Biochemist: The target is the putative uncharacterized protein F40H6.5 from Caenorhabditis elegans: RMVNFANVMEVGDNITITGHIWQNASESTFNLYVGMDPKYLQSYISIHINMRWATDGIVYNYFWGMWNYQFESYSTRPFSRGLPYVLSVVRGINYYDVYGNGQFIKKFGIIGSVALHQVGAMYGYQQWNIDTVKMN

The starting antibody Fv is: VH: QVQLVQSGAEVKKPGASVKVSCKASGYTFTSSYAMAWVRQAPGQGLEWMGLINPYGGMTNYAQKFQGRVTMTRDTSTSTVYMELSSLRSEDTAVYYCARGPYDGSRTEGTKWFDPWGQGTLVTVSS VL: EIVLTQSPDFQSVTPKEKVTITCQASQSIHSYLLWYQQKPDQSPKLLIKYASQSFSGVPSRFSGSGSGTDFTLTINSLEAEDAATYYCQQYYSTYPLTFGGGTKVEIK

A model of the two together, with the target as the first chain:
């Protein structure tokens, strides 16, 4: 599900998505994009959040024309296959705070060059349903 | 077959600018590929300069070249351009374009340059 | 930035003999290393990806090994057409991408 924001994401803004994870899910992904672009393969990604359901983990990175494997980082997750979820991402000055089901799970640092660019869209895809999207 | 064909050799004076072209064929120019520029000074190794995504024209420049390099594209001719300004004698090099992956879907995507153009010699002399 | 140090700078090798080229990274790059071949007056060509995986169409005499900081390109039986300069490249960090200084291989 691609959502173009009515306004760019500002410091202090919170994106919250809710939905359900598929019983047979292998992978689920949430991205915040620089600018507005419906072509998710072609745009820069401010934060990439990748749920790998065969493990306990979430993989984090950014995409700036190439993936930076040195910047790749990891957290555990409070989500389970076949259950509902709430994912929240809060914009800081040079970071995102990521919450799962109300629990803080990751502070993801934004490199300086990425932090200069405005975030205008999200895309959530793969094996989960996205039922609601709220920005406040 | 994928081919990258570059413009011919150039001789420039210090302080001038140069614009090198790279025409792509044999694949969809605005697909999941970016075009990188790499230079090689005579008798020296390879130096990455930056890349451009031909679809939207978004660029990523190496910090060393910020402010002097501009990369553009023309989707109607499947051509990318690299312009380097305020030339100095140390900018004498062969300039290569090279195709790289531009795949923002997963971190496991391809991360190498293939193919490379034939190279363009730029000579900066007084 | 990640510095790649290649060794030796130059080798002169008898045909059919083994060539070994090393690449040392200034920090761990896991296995995110490529090897390129550049023949005289030609553009680079990819030989090895992910430290040890041969690229399509590369002769079996070329092999790569290593991980972390220490990597090796091996040519098991040197052919005349293998006279070239060989470069390693890391793609672990894109800030910036970096190459080794090169190893020139000549036929003795």
């Amino acid at each position: 599900r691609m959502v173009n924001f009515a306004n760019v994401m500002e410091v202090g803004d919170n994106i919250t998505i809710t939905g359900h994870i598929w019983q047979n899910a292998s992978e689920s992904t949430f991205n915040l994009y620089v600018g507005m672009d419906p072509k998710y393969l072609q745009s820069y990604i401010s934060i990439h959040i990748n749920m790998r359901w065969a493990t306990d983990g979430i993989v984090y990175n950014y995409f700036w024309g190439m993936w930076n494997y040195q910047f790749e980082s990891y957290s555990t997750r409070p989500f389970s296959r076949g259950l509902p979820y709430v994912l929240s991402v809060v914009r800081g000055i040079n970071y995102y705070d990521v919450y799962g089901n109300g629990q803080f799970i990751k502070k993801f640092g934004i490199i300086g060059s990425v932090a200069l660019h405005q975030v205008g869209a999200m895309y959530g895809y793969q094996q989960w349903n996205i039922d609601t999207v709220k920005m406040n | 077959q994928v081919q990258l064909v570059q413009s011919g050799a150039e001789v420039k004076k210090p302080g001038a600018s140069v614009k090198v072209s790279c025409k792509a064929s044999g694949y969809t120019f605005t697909s999941s590929y970016a075009m990188a520029w790499v230079r090689q000074a005579p008798g020296q190794g390879l130096e990455w300069m930056g890349l451009i995504n031909p679809y939207g024209g978004m660029t990523n420049y190496a910090q060393k070249f910020q402010g002097r390099v501009t990369m553009t594209r023309d989707t109607s001719t499947s051509t990318v351009y690299m312009e380097l300004s305020s030339l100095r004698s140390e900018d004498t090099a062969v300039y290569y374009c090279a195709r790289g992956p531009y795949d923002g879907s997963r971190t496991e995507g391809t991360k190498w340059f293939d193919p490379w153009g034939q190279g363009t010699l730029v000579t900066v002399s007084s | 930035e990640i510095v790649l140090t290649q060794s030796p700078d130059f080798q002169s090798v008898t045909p059919k003999e083994k060539v070994t080229i090393t690449c040392q990274a200034s920090q761990s790059i896991h296995s995110y290393l490529l090897w390129y071949q550049q023949k005289p007056d030609q553009s680079p060509k990819l030989l090895i990806k992910y430290a040890s995986q041969s690229f399509s169409g590369v002769p079996s005499r070329f092999s790569g090994s290593g991980s972390g900081t220490d990597f090796t390109l091996t040519i098991n039986s040197l052919e005349a057409e293998d006279a070239a300069t060989y470069y390693c490249q890391q793609y672990y960090s894109t800030y910036p991408l970096t190459f080794g200084g090169g190893t020139k291989v000549e036929i003795k």

Structural biologist: Every structure and binding effect here is a prediction, with nothing measured.

Biochemist: Numbering each chain sequentially, with HC and LC marking antibody residues, what does LC Tyr91→Trp do?

Structural biologist: The tyrosine rests against target Tyr69. Predicted binding is weaker with tryptophan. No reliable pose emerges, so crowding by the larger ring is only a guess.

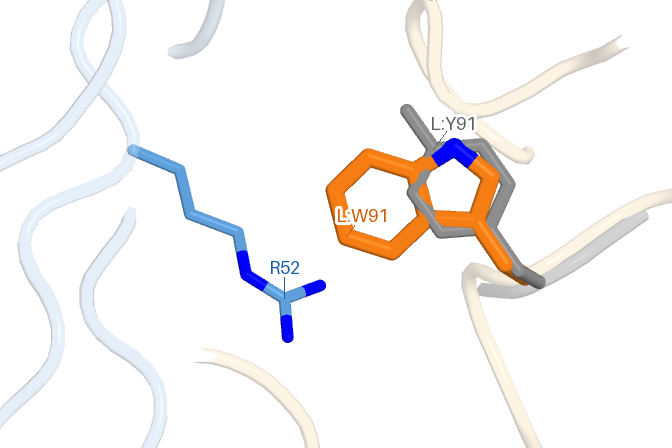
LC Tyr91→Trp near target Arg52, with the old side chain overlaid in gray, the new one orange and the target blue. These views use one predicted model apiece and draw its polar contacts as dashes; the discussion ignores those that don't recur across predictions.

Biochemist: And HC Lys111→Asn?

Structural biologist: This CDR-H3 lysine has no lasting target contact. The substitution is predicted to stabilize the complex, making this candidate the template for subsequent substitutions. Asparagine lies against target Met66 and hydrogen-bonds to the Trp67 backbone, which a short, neutral amide probably suits better than a long, charged chain.

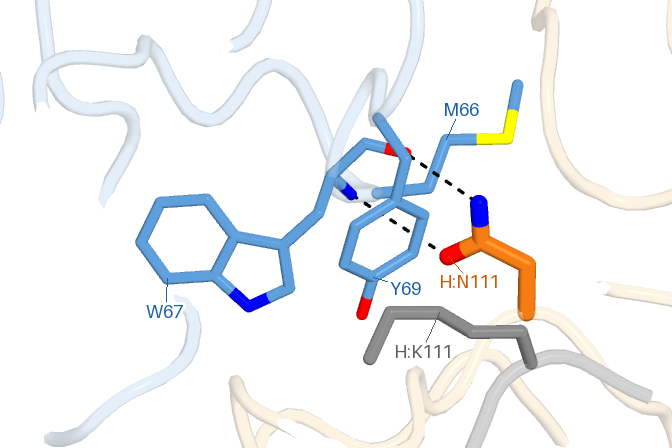
HC Lys111→Asn with target Met66, Trp67 and Tyr69.

Biochemist: What about LC Tyr92→His?

Structural biologist: The CDR-L3 tyrosine packs against target Tyr69 and Gln70, with hydrogen bonding between the backbones. Predicted binding is about the same, so the template stays. The pose differs and histidine holds no stable contact, leaving the tie unexplained.

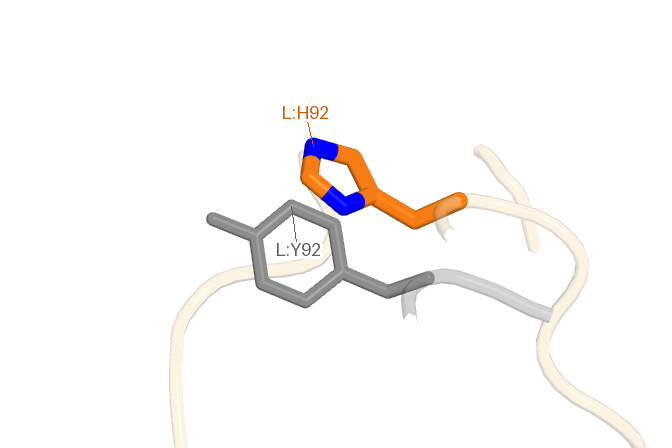
LC Tyr92→His, with the old binder overlaid on the new pose and no target residue near enough to draw.

Biochemist: How does HC Asn53→Asp fare?

Structural biologist: In CDR-H2, asparagine hydrogen-bonds to the backbone of target Gln42 and touches Tyr44. This candidate is expected to be a far weaker binder. Its pose is uncertain, but aspartate adds a charge and lacks the amide donor that a backbone carbonyl may require.

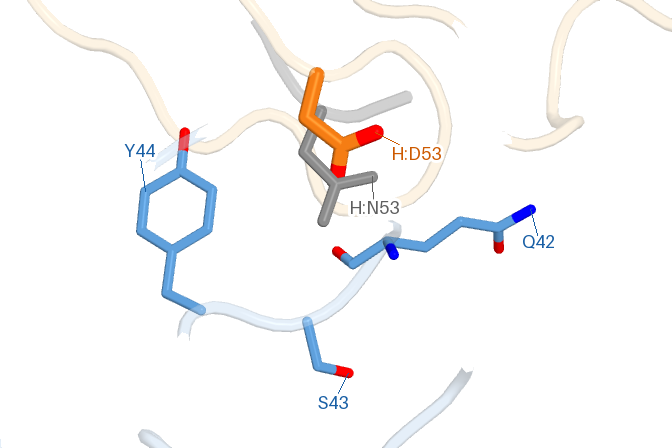
HC Asn53→Asp with target Gln42, Ser43 and Tyr44.

Biochemist: And HC Asp103→Trp?

Structural biologist: The aspartate only grazes target Leu41, Phe63 and Trp67. The predicted effect is neutral, and the template stands. Tryptophan contacts target Leu41, Phe63 and Gly65, adding hydrogen bonds to Tyr40 and Gly65. However, the pose shifts and HC Asn53 trades its Gln42 and Tyr44 contacts for a bond to Leu41, so gains may cancel losses.

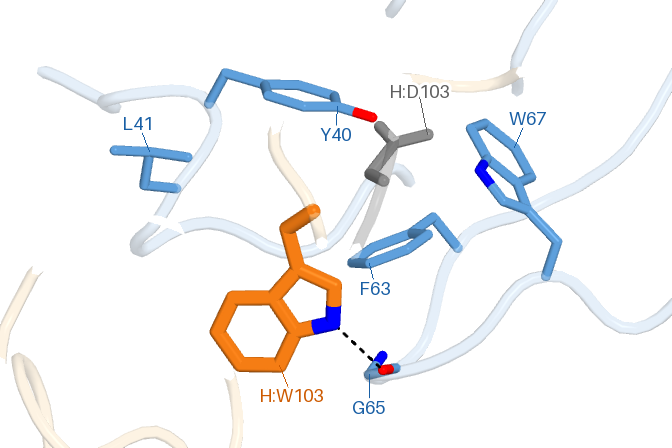
HC Asp103→Trp with target Tyr40, Leu41, Phe63, Gly65 and Trp67.

Biochemist: What happens with HC Leu51→Ile + HC Tyr55→Trp?

Structural biologist: Leucine touches target Gly65 and Met66, and tyrosine touches Lys39. The predicted effect is probably negative, so neither is kept. Those contacts persist and tryptophan also reaches target Gln42, so no cause is evident, and neither substitution can be singled out.

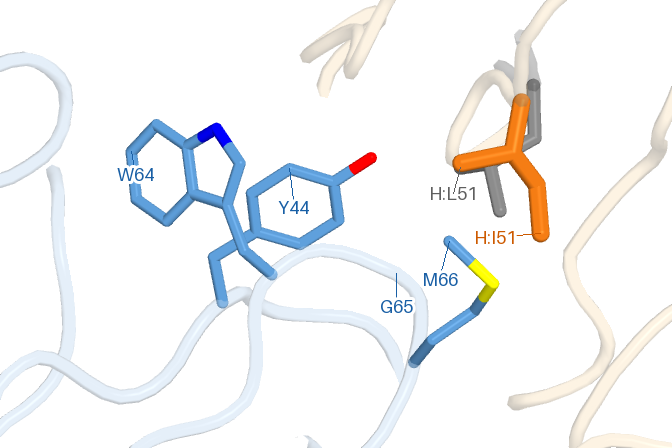
HC Leu51→Ile with target Tyr44, Trp64, Gly65 and Met66.

Biochemist: And HC Gly104→Ser + LC His30→Arg?

Structural biologist: Neither original residue engages the target consistently. Predicted binding is stronger, and both substitutions enter the template. Serine hydrogen-bonds to the backbone of target Tyr40 and nestles against Ile45 and Phe63, while arginine, in CDR-L1, forms a salt bridge with Glu72. The added hydroxyl, the charge pairing or both could be responsible.

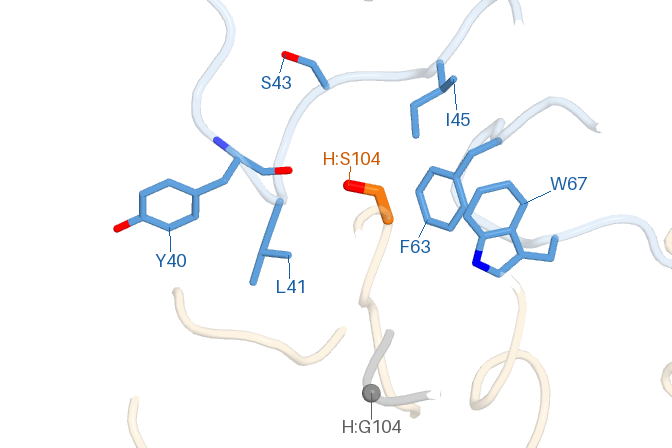
HC Gly104→Ser, with the old binder overlaid on the new pose, near target Tyr40, Leu41, Ile45 and Phe63.

Biochemist: What does HC Thr107→His do?

Structural biologist: This CDR-H3 threonine bonds to target Tyr69 through its own backbone. Predicted binding hardly changes, so threonine stays. Histidine keeps that bond, hydrogen-bonds to target Glu27 and Arg52, and leans on Arg52 and Trp67. Hydrogen bonds lost between CDR-H2 and target Tyr44 and Trp64 may offset this.

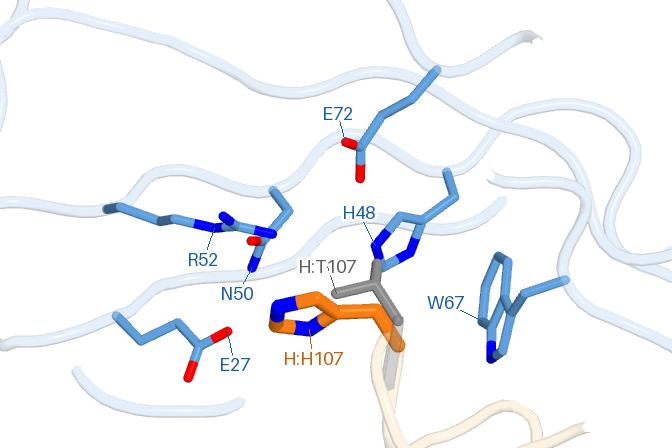
HC Thr107→His with target Glu27, Arg52 and Trp67.

Biochemist: And HC Thr107→Ala?

Structural biologist: Again, threonine offers just its backbone bond to target Tyr69. The candidate is expected to bind about equally well, leaving the template unchanged. Alanine preserves the bond and touches target Trp67, suggesting that threonine's side chain contributes little.

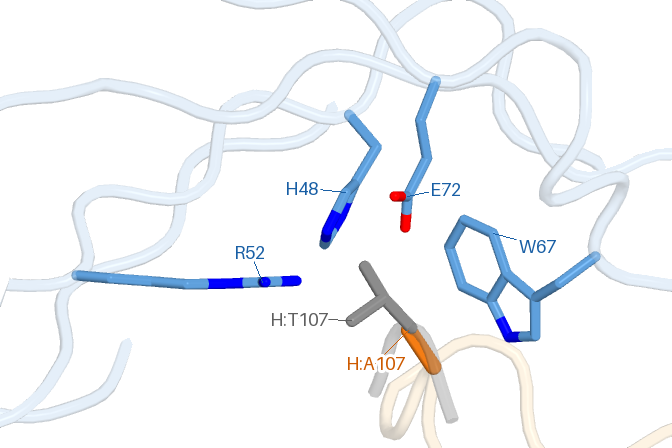
HC Thr107→Ala with target His48, Arg52, Trp67 and Glu72.

Biochemist: How about HC Ser104→Val?

Structural biologist: Serine bonds to the backbone of target Tyr40 and contacts Ile45 and Phe63. The predicted effect is negligible, and serine remains. Valine lies against target Tyr40 and Leu41, with its backbone bonding to Tyr125. One set of contacts seems to replace another, so the hydroxyl looks dispensable.

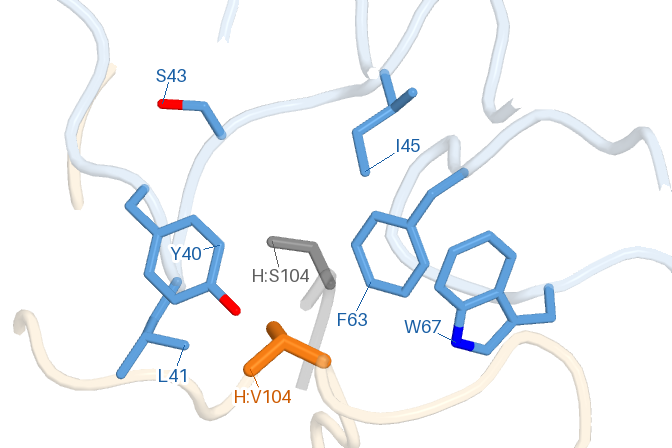
HC Ser104→Val with target Tyr40, Leu41, Ile45 and Phe63.

Biochemist: And HC Thr107→Tyr?

Structural biologist: The template still has only the backbone bond to target Tyr69 here. This candidate is expected to be a stronger binder and becomes the template. Tyrosine retains that bond, fits against target His48, Asn61, Trp67, Tyr69 and Glu72, and hydrogen-bonds to Asn61 and Glu72. Its ring plausibly fills an aromatic niche while its hydroxyl reaches partners that histidine and alanine miss.

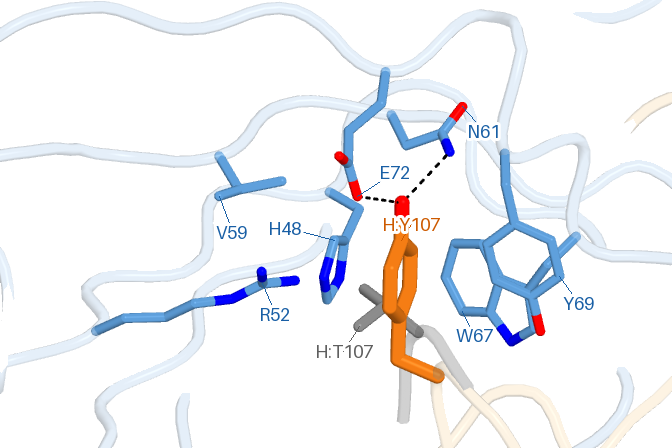
HC Thr107→Tyr with target His48, Asn61, Trp67, Tyr69 and Glu72.

Biochemist: What about LC Thr94→Gln?

Structural biologist: Threonine sits against target Met66 and Asn68. Glutamine is predicted to destabilize the complex slightly and is dropped. It touches the same residues; rearranged HC hydrogen bonds to target Gln42 might account for the small cost.

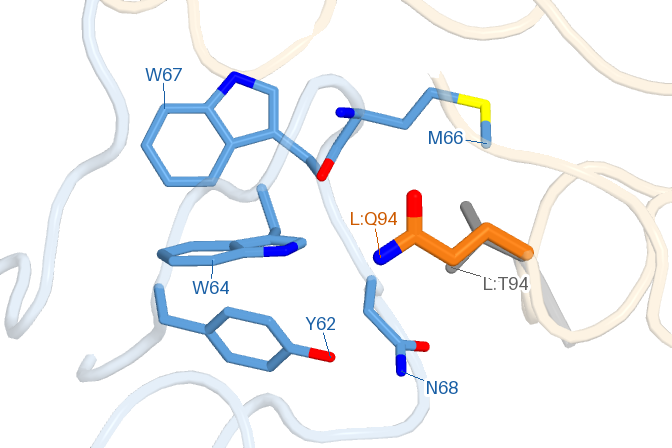
LC Thr94→Gln with target Tyr62, Met66 and Asn68.

Biochemist: And LC Arg30→Lys?

Structural biologist: Arginine pairs with target Glu72 and hydrogen-bonds to Tyr74. Predicted binding is slightly weaker, so arginine stays. Lysine makes both interactions too, though perhaps with poorer geometry than the broad guanidinium group allows.

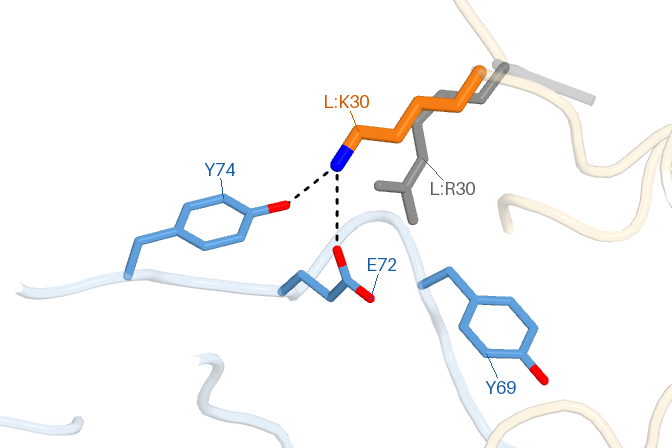
LC Arg30→Lys with target Tyr69, Glu72 and Tyr74.

Biochemist: What comes of HC Leu51→Val + HC Gly109→Met?

Structural biologist: Leucine contacts target Met66, while glycine just brushes Tyr69. The predicted effect is negative, and the template holds. Both contacts persist, but LC Arg30 loses its bond to target Tyr74. Valine may fit less snugly, or the loop may need glycine's flexibility; the pair cannot separate these explanations.

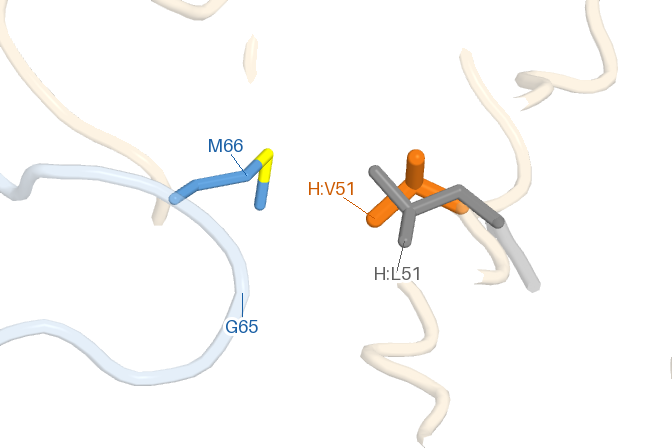
HC Leu51→Val with target Gly65 and Met66.

Biochemist: Which candidate ranks highest overall?

Structural biologist: The one carrying HC Gly104→Ser + HC Thr107→Tyr + HC Lys111→Asn + LC His30→Arg. It is expected to be a far stronger binder than the start, with moderate confidence in its modelled interface.

Its sequence is: VH: QVQLVQSGAEVKKPGASVKVSCKASGYTFTSSYAMAWVRQAPGQGLEWMGLINPYGGMTNYAQKFQGRVTMTRDTSTSTVYMELSSLRSEDTAVYYCARGPYDSSRYEGTNWFDPWGQGTLVTVSS VL: EIVLTQSPDFQSVTPKEKVTITCQASQSIRSYLLWYQQKPDQSPKLLIKYASQSFSGVPSRFSGSGSGTDFTLTINSLEAEDAATYYCQQYYSTYPLTFGGGTKVEIK

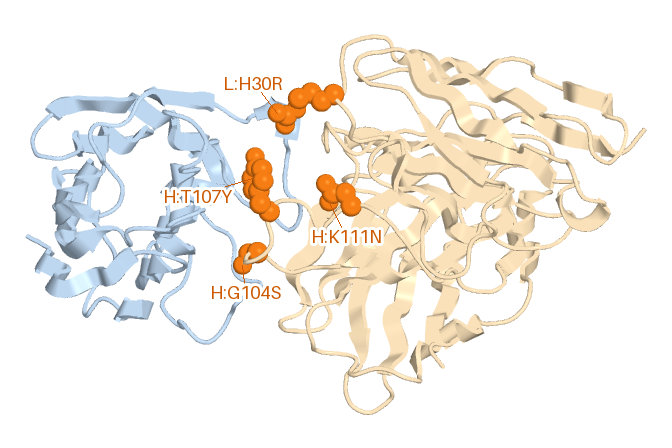
The whole complex, with the target pale blue, the binder pale orange and side chains differing from the start as orange spheres.

Biochemist: So what does this target want from a binder?

Structural biologist: The predictions favor gripping the target loops around Gln42 and Met66, along with Tyr69 through Glu72. In CDR-H3, they favor a hydroxyl-tipped aromatic at HC 107 and a short, neutral amide at HC 111, with serine or valine at HC 104. A positive charge at LC 30, preferably arginine, complements target Glu72.

They also favor keeping the HC Asn53 amide beside target Gln42 and LC Tyr91 against Tyr69. They disfavor aspartate at HC 53 most strongly, then tryptophan at LC 91 and, mildly, glutamine at LC 94. Leucine looks safest at HC 51, against target Met66, although its replacements appear only alongside other substitutions. Extra contacts seem to bring little predicted benefit when they displace existing ones.